# Mutating a minibinder against the putative monooxygenase YcnE

The surface that the binder covered on YcnE, a putative monooxygenase from Eubacteriales, had two parts: a helical face with nonpolar patches among charged side chains, and a pocket between helices and strands, lined with aromatic and polar groups. All structures and binding effects described here were computed, and none was measured.

Target sequence: MIVILAKNYVKSNEVDKFIEYAEELVKETRKEKGCISYDLCQDLNYKNIFVFVEKYENKEAIEIHNKSEHFTTIVPKLKDLKEKESEVSKYETMYEIY

Starting binder, 85 residues: HHEQVQQLIQQIQRHMEEIRQRRQQGQQDQQQRERDEEQNELNQQMLQRIQELMQQGLSDMEIQKRILQEFGGPDNEFLMRIFGQ

At the start, binder helix 3 lay across target T72 and P76, and the following loop met target K59, I62 and E63. Helix 4 placed F83 against target V75, P76 and K79, while the binder's last residue, Q85, reached into the pocket. Each round mutated the baseline, meaning the best design up to that point.

## Round 1: Q85F

Replacing the terminal glutamine with phenylalanine was computed to be favorable. The ring kept glutamine's contacts with target L25, F52 and F71 and added V75, plausibly suiting these nonpolar neighbors better than an amide did. The gain came despite lost polar links to target K90 and S86. Q85F entered the baseline.

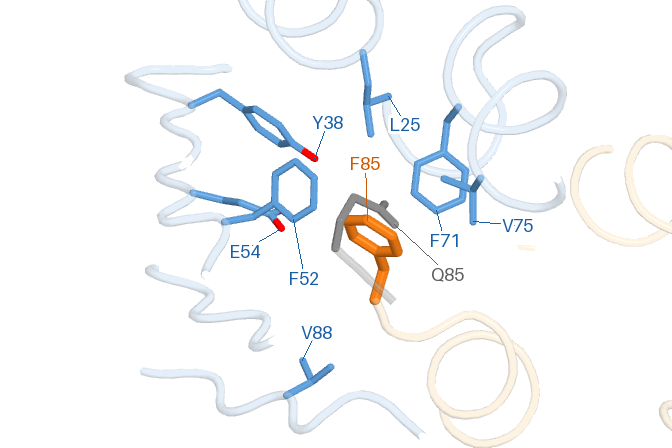
Q85F near target L25, F52, F71 and V75, with the old side chain gray, the new one orange and target residues blue. These views use one predicted model apiece and draw its polar contacts as dashes; the text counts only contacts that most of the models share.

## Round 2: E38K, Q64M and F85A

This combination outperformed the baseline in silico. A85 gave up the ring's contacts except target F52, but its backbone now hydrogen-bonded to target Y38 and H65, perhaps because a methyl group let the chain end settle there. M64 in helix 3 touched target P76 as glutamine had, and position 38 in helix 2 made no lasting contact either way. All three were carried forward, their separate contributions unknown.

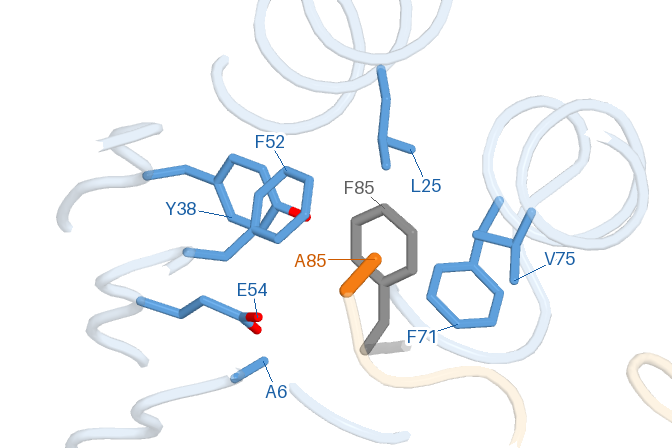
F85A near target Y38, F52 and F71, with the old binder laid onto the new pose.

## Round 3: G72Q, G73Y and A85E

Predicted binding was greatly reduced by these mutations. Binder Q72 and Y73, where helix 3 turns into a loop, engaged target N66, E63 and K67, but neighboring P74 lost its packing. Binder E85 gave up the backbone bond to target Y38 and sat near the like-charged target E54. Both charge repulsion and the loss of flexible glycines may have contributed.

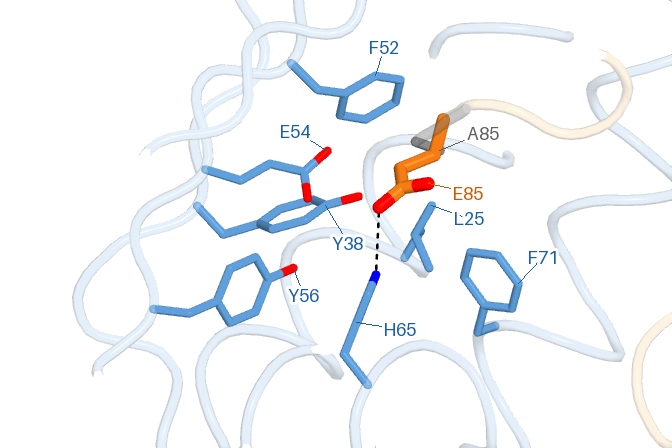
A85E among target Y38, F52, E54 and H65.

## Round 4: E41R

E41R was predicted to be neutral and was not kept. Neither side chain made steady contact with the target from this helix 2 position, which probably explains why reversing the charge mattered so little.

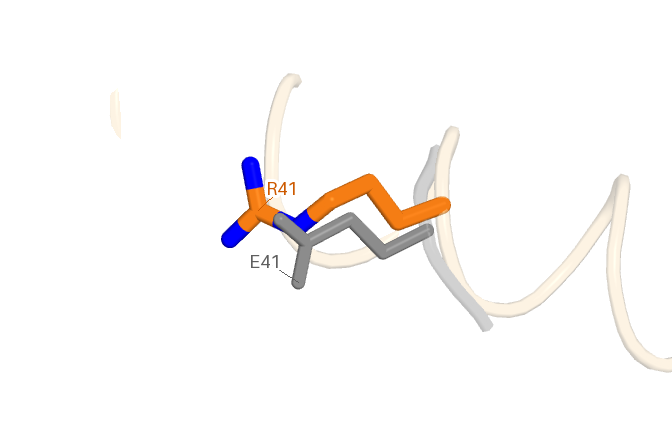
E41R, with no target residue near enough to draw.

## Round 5: M80L

With M80L in helix 4, predicted binding was essentially unchanged. Leucine rested against target V88 just as methionine had, suggesting that either medium-sized hydrophobic side chain could serve. M80 stayed.

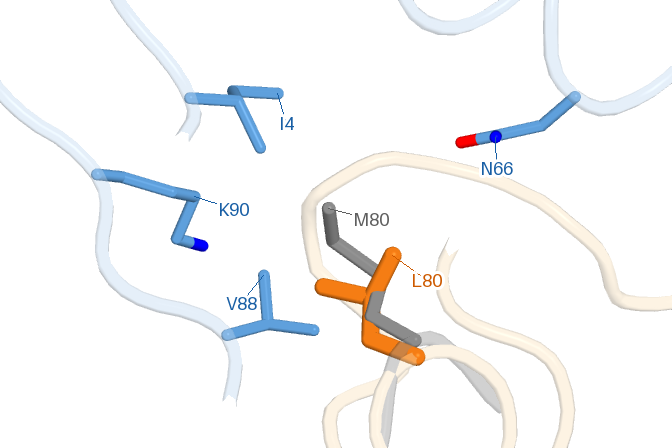
M80L beside target I4, N66, V88 and K90.

## Round 6: P74S, R81K and F83R

The triple mutant was predicted to bind far more weakly. In the loop, S74 retained only target I62 among proline's partners. In helix 4, K81 lost arginine's salt bridge to target E85 and the backbone bond to S86. R83 left the target's V75, P76 and K79 patch to bond with E54, H65 and N66. These new polar links apparently could not repay the combined losses.

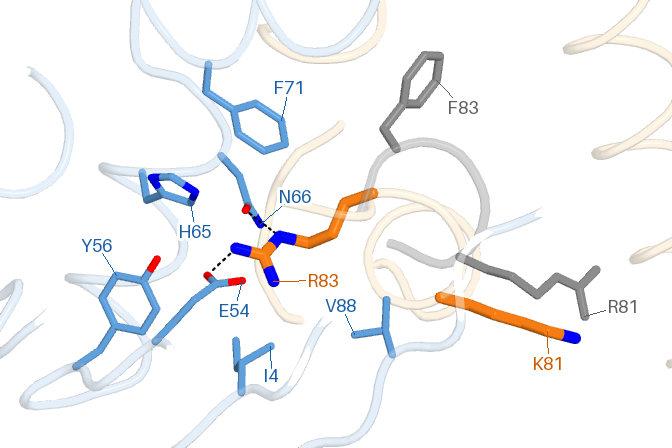
F83R and R81K with target E54, H65, N66 and V88.

## Round 7: A85I

Isoleucine at the terminus underperformed in silico. It packed against target F52, E54 and F71, but the backbone hydrogen bonds to target Y38 and H65 disappeared. A side chain that branches so close to the backbone may have kept the chain end from seating. Alanine was retained.

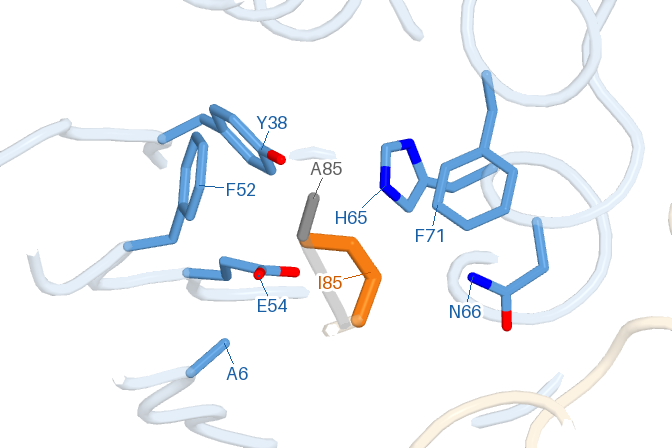
A85I surrounded by target Y38, F52, E54, H65 and F71.

## Round 8: I82Y

The helix 4 mutation I82Y was predicted to be deleterious. Isoleucine had lain against target K79 and E85, whereas tyrosine engaged only K79, and binder R81 lost its backbone bond to target S86. A compact aliphatic group may have fitted the carbon stems of those charged residues better than a broad ring.

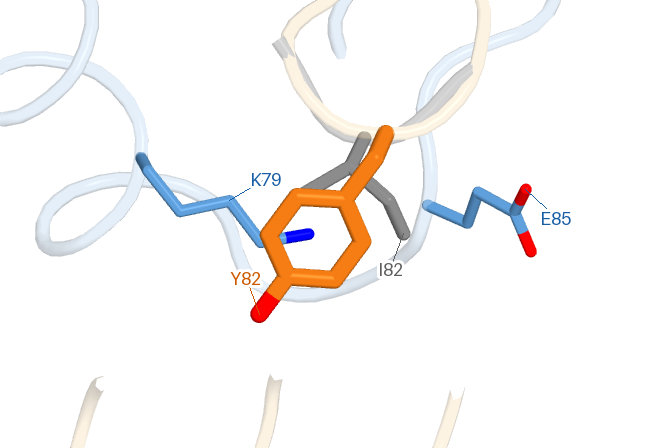
I82Y next to target K79 and E85.

## Round 9: Q4W

Placing tryptophan at position 4 in helix 1 reduced predicted binding. Glutamine had both touched and hydrogen-bonded to target D80, and tryptophan kept only the touch. The carboxylate was probably better served by a flexible amide donor.

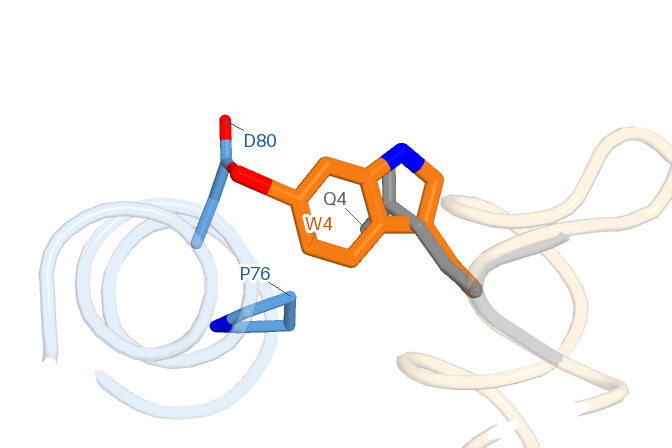
Q4W beside target P76 and D80.

## Round 10: M64Q, K65E and F83D

Together these were computed to be highly unfavorable. No reliable bound arrangement emerged, so only the old contacts offered clues. Binder K65 in helix 3 had formed a salt bridge with target E69, which glutamate would be expected to repel. F83D put a charge where a ring had covered target V75 and P76, and M64Q restored the starting residue.

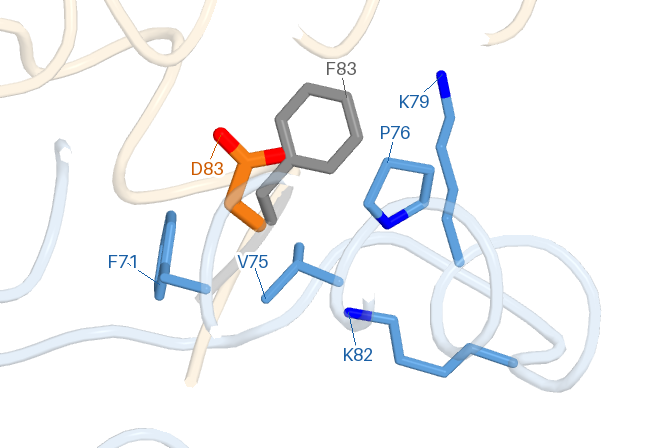
F83D with target F71, V75, P76 and K79.

## Round 11: E70D

Shortening this helix 3 side chain left predicted binding about the same. Both acids only grazed target K67, so there was little interaction to alter. The baseline kept E70.

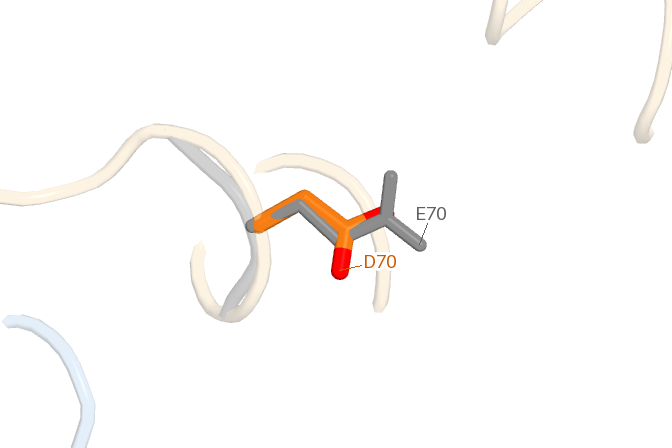
E70D, with no target residue within drawing range.

## Round 12: Q7F, F83W and A85E

This set underperformed by a wide margin in silico. F7 in helix 1 traded a hydrogen bond to target K79 for packing, and W83 lost contact with target V75. Binder E85 this time preserved the terminal backbone bonds and paired with target K82, but binder R81 lost its salt bridge to target E85. A well-connected terminus was evidently not enough, though no single mutation could be blamed.

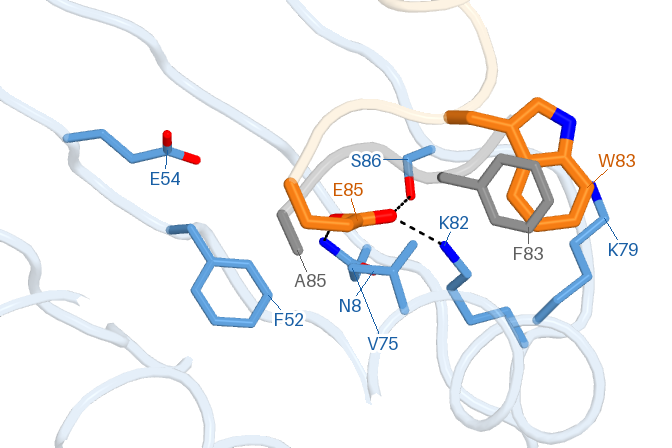
A85E and F83W near target N8, V75, K79, K82 and S86.

## Round 13: P74E

The P74E variant was predicted to bind more weakly. Glutamate gained a salt bridge to target K90 but lost proline's backbone bond to that residue and its packing against target K59 and E63. Binder D75 also parted from target K59, as it had in the variant carrying P74S. Proline's rigid ring may have held the loop in a useful shape.

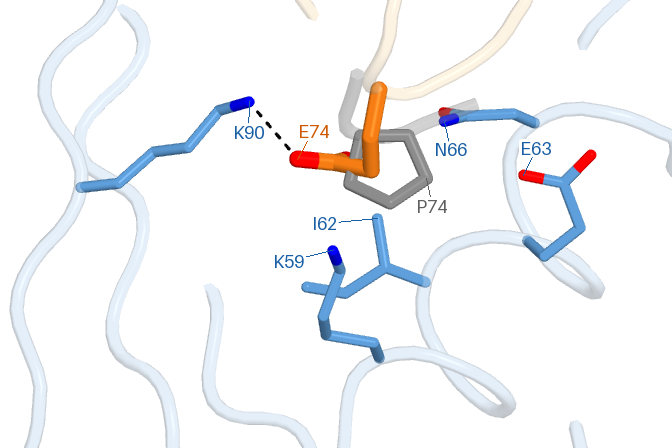
P74E among target K59, I62, E63 and K90.

## Round 14: L68A, E70V and G84S

These mutations were predicted to be strongly deleterious as a group. In helix 3, A68 still reached target T72 but no longer F71 or P76, while V70 remained peripheral. Near the terminus, S84 kept a backbone bond to target N8 and added one to K82, yet binder R81 lost its bond to target S86. Thinner hydrophobic packing was one plausible cause.

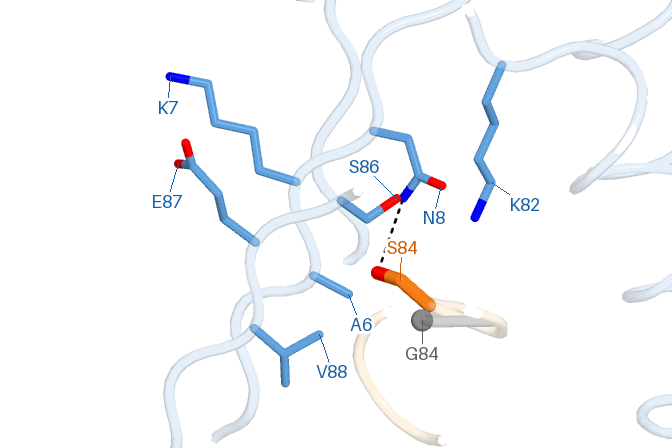
G84S near target N8, K82 and S86.

## Round 15: F78S

Predicted binding improved with F78S in helix 4. Neither residue made steady contact with the target, so direct contacts did not explain the result. Elsewhere, binder H15 gained packing and a hydrogen bond with target E85, and the binder's G72 backbone bonded to target N66, possibly reflecting a shift in how the helices sat. F78S joined the baseline.

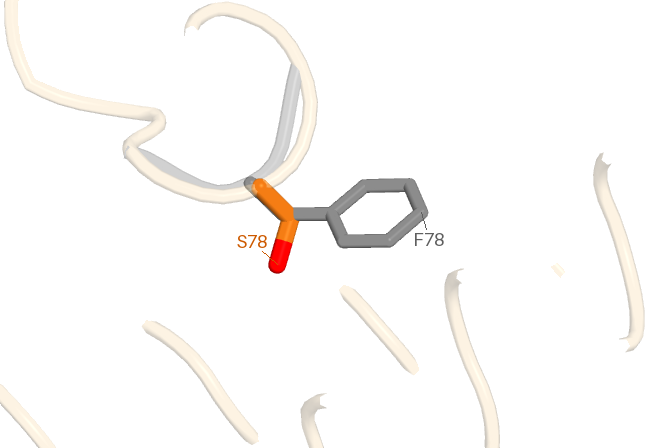
F78S, with no target residue close enough to show.

## Round 16: A85I

On the new baseline, A85I was computed to be unfavorable once more. Isoleucine pressed against target Y38, E54, H65 and F71, but the terminal backbone bonds were again lost, as was binder Q4's hold on target D80. The repeat suggested that those bonds were worth more than the added packing.

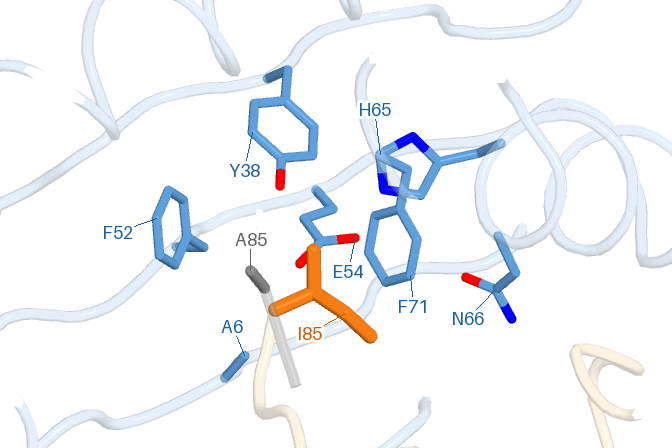
A85I with target Y38, E54, H65 and F71.

## Round 17: Q7M

Q7M was predicted to be neutral. In this baseline, glutamine only brushed target K79 and D80, and methionine likewise skimmed K79. With its earlier hydrogen bond already gone, this helix 1 position seemingly had little to lose. Q7 remained.

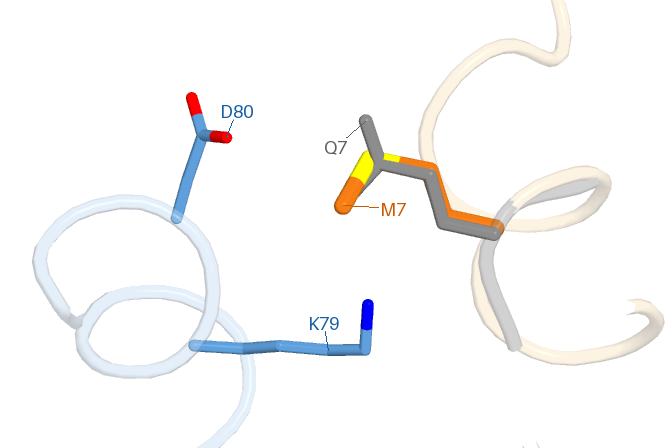
Q7M beside target K79 and D80.

## Round 18: K65Y, L68W and G84Y

Introducing three aromatic residues sharply reduced predicted binding, and the binder could not be placed on the target with confidence. K65Y removed the charge that had paired with target E69. Tryptophan may have been too large for leucine's place against target T72 and P76, and tyrosine may have crowded the site where G84 had bonded to target N8 and S86.

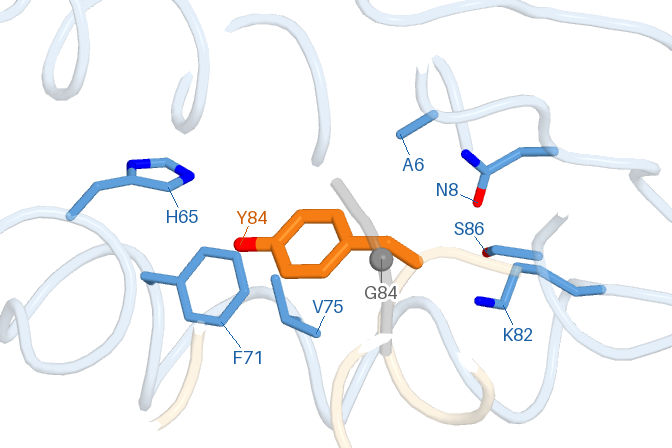
G84Y near target N8, K82 and S86, with the variant laid onto the earlier design's pose.

## Round 19: M64G

Glycine at position 64 underperformed methionine in silico and was not adopted. Removing the side chain erased its contact with target P76, and glycine's flexibility may also have loosened helix 3.

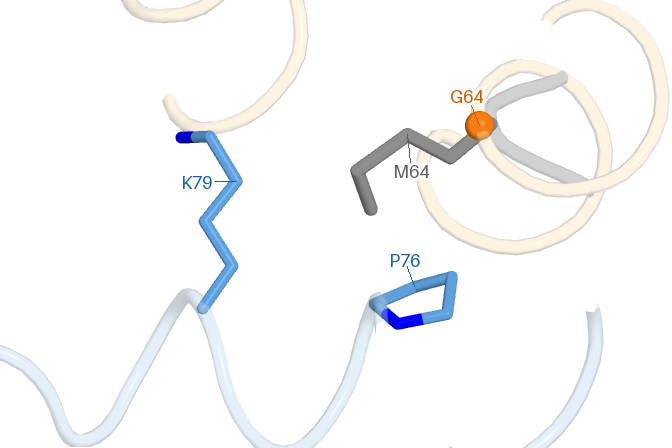
M64G next to target P76 and K79.

## The resulting design

The best design was the baseline set in round 15. It carried E38K, Q64M, F78S and Q85A relative to the starting binder and was predicted to bind much more tightly, with a confidently modelled interface.

Final sequence: HHEQVQQLIQQIQRHMEEIRQRRQQGQQDQQQRERDEKQNELNQQMLQRIQELMQQGLSDMEIMKRILQEFGGPDNESLMRIFGA

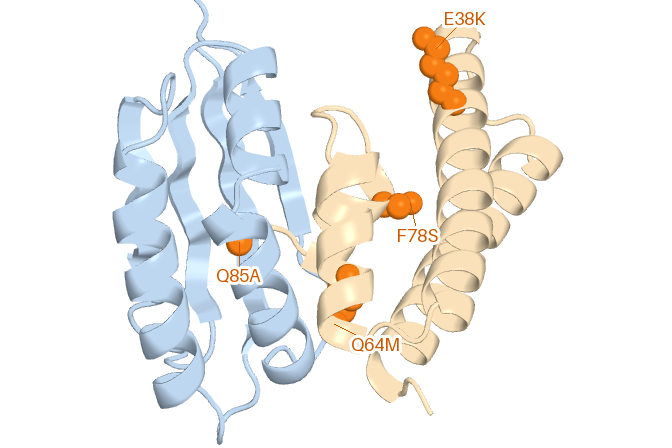
The final complex, with the target pale blue, the binder pale orange and side chains that differ from the start as orange spheres.

## What this target wants from a binder

The predictions favored a binder ending in G84 and A85, whose backbone bonded to target N8, S86, Y38 and H65. Phenylalanine at the terminus surpassed glutamine, so size alone was not the rule, but isoleucine twice fell short of alanine.

On the helical face, they favored hydrophobic cover around target P76 from binder M64, L68 and F83, with aliphatic I82 against target K79 and proline at binder position 74. Polar partners surrounded this core: binder Q4 for target D80, binder K65 for target E69, binder D75 for target K59, and binder H15 and R81 for target E85. Support for binder K65, L68, R81, F83 and G84 came only from combined mutations, and H15 and D75 were never varied.

The changes to avoid, by these predictions, were bulky rings at binder positions 4 and 82, glycine at 64, loss of P74 and, less certainly, charges at 83 or 85. Binder positions 7, 41, 70 and 80 tolerated the single mutations tried, while serine was preferred to phenylalanine at 78 even without steady contact with the target.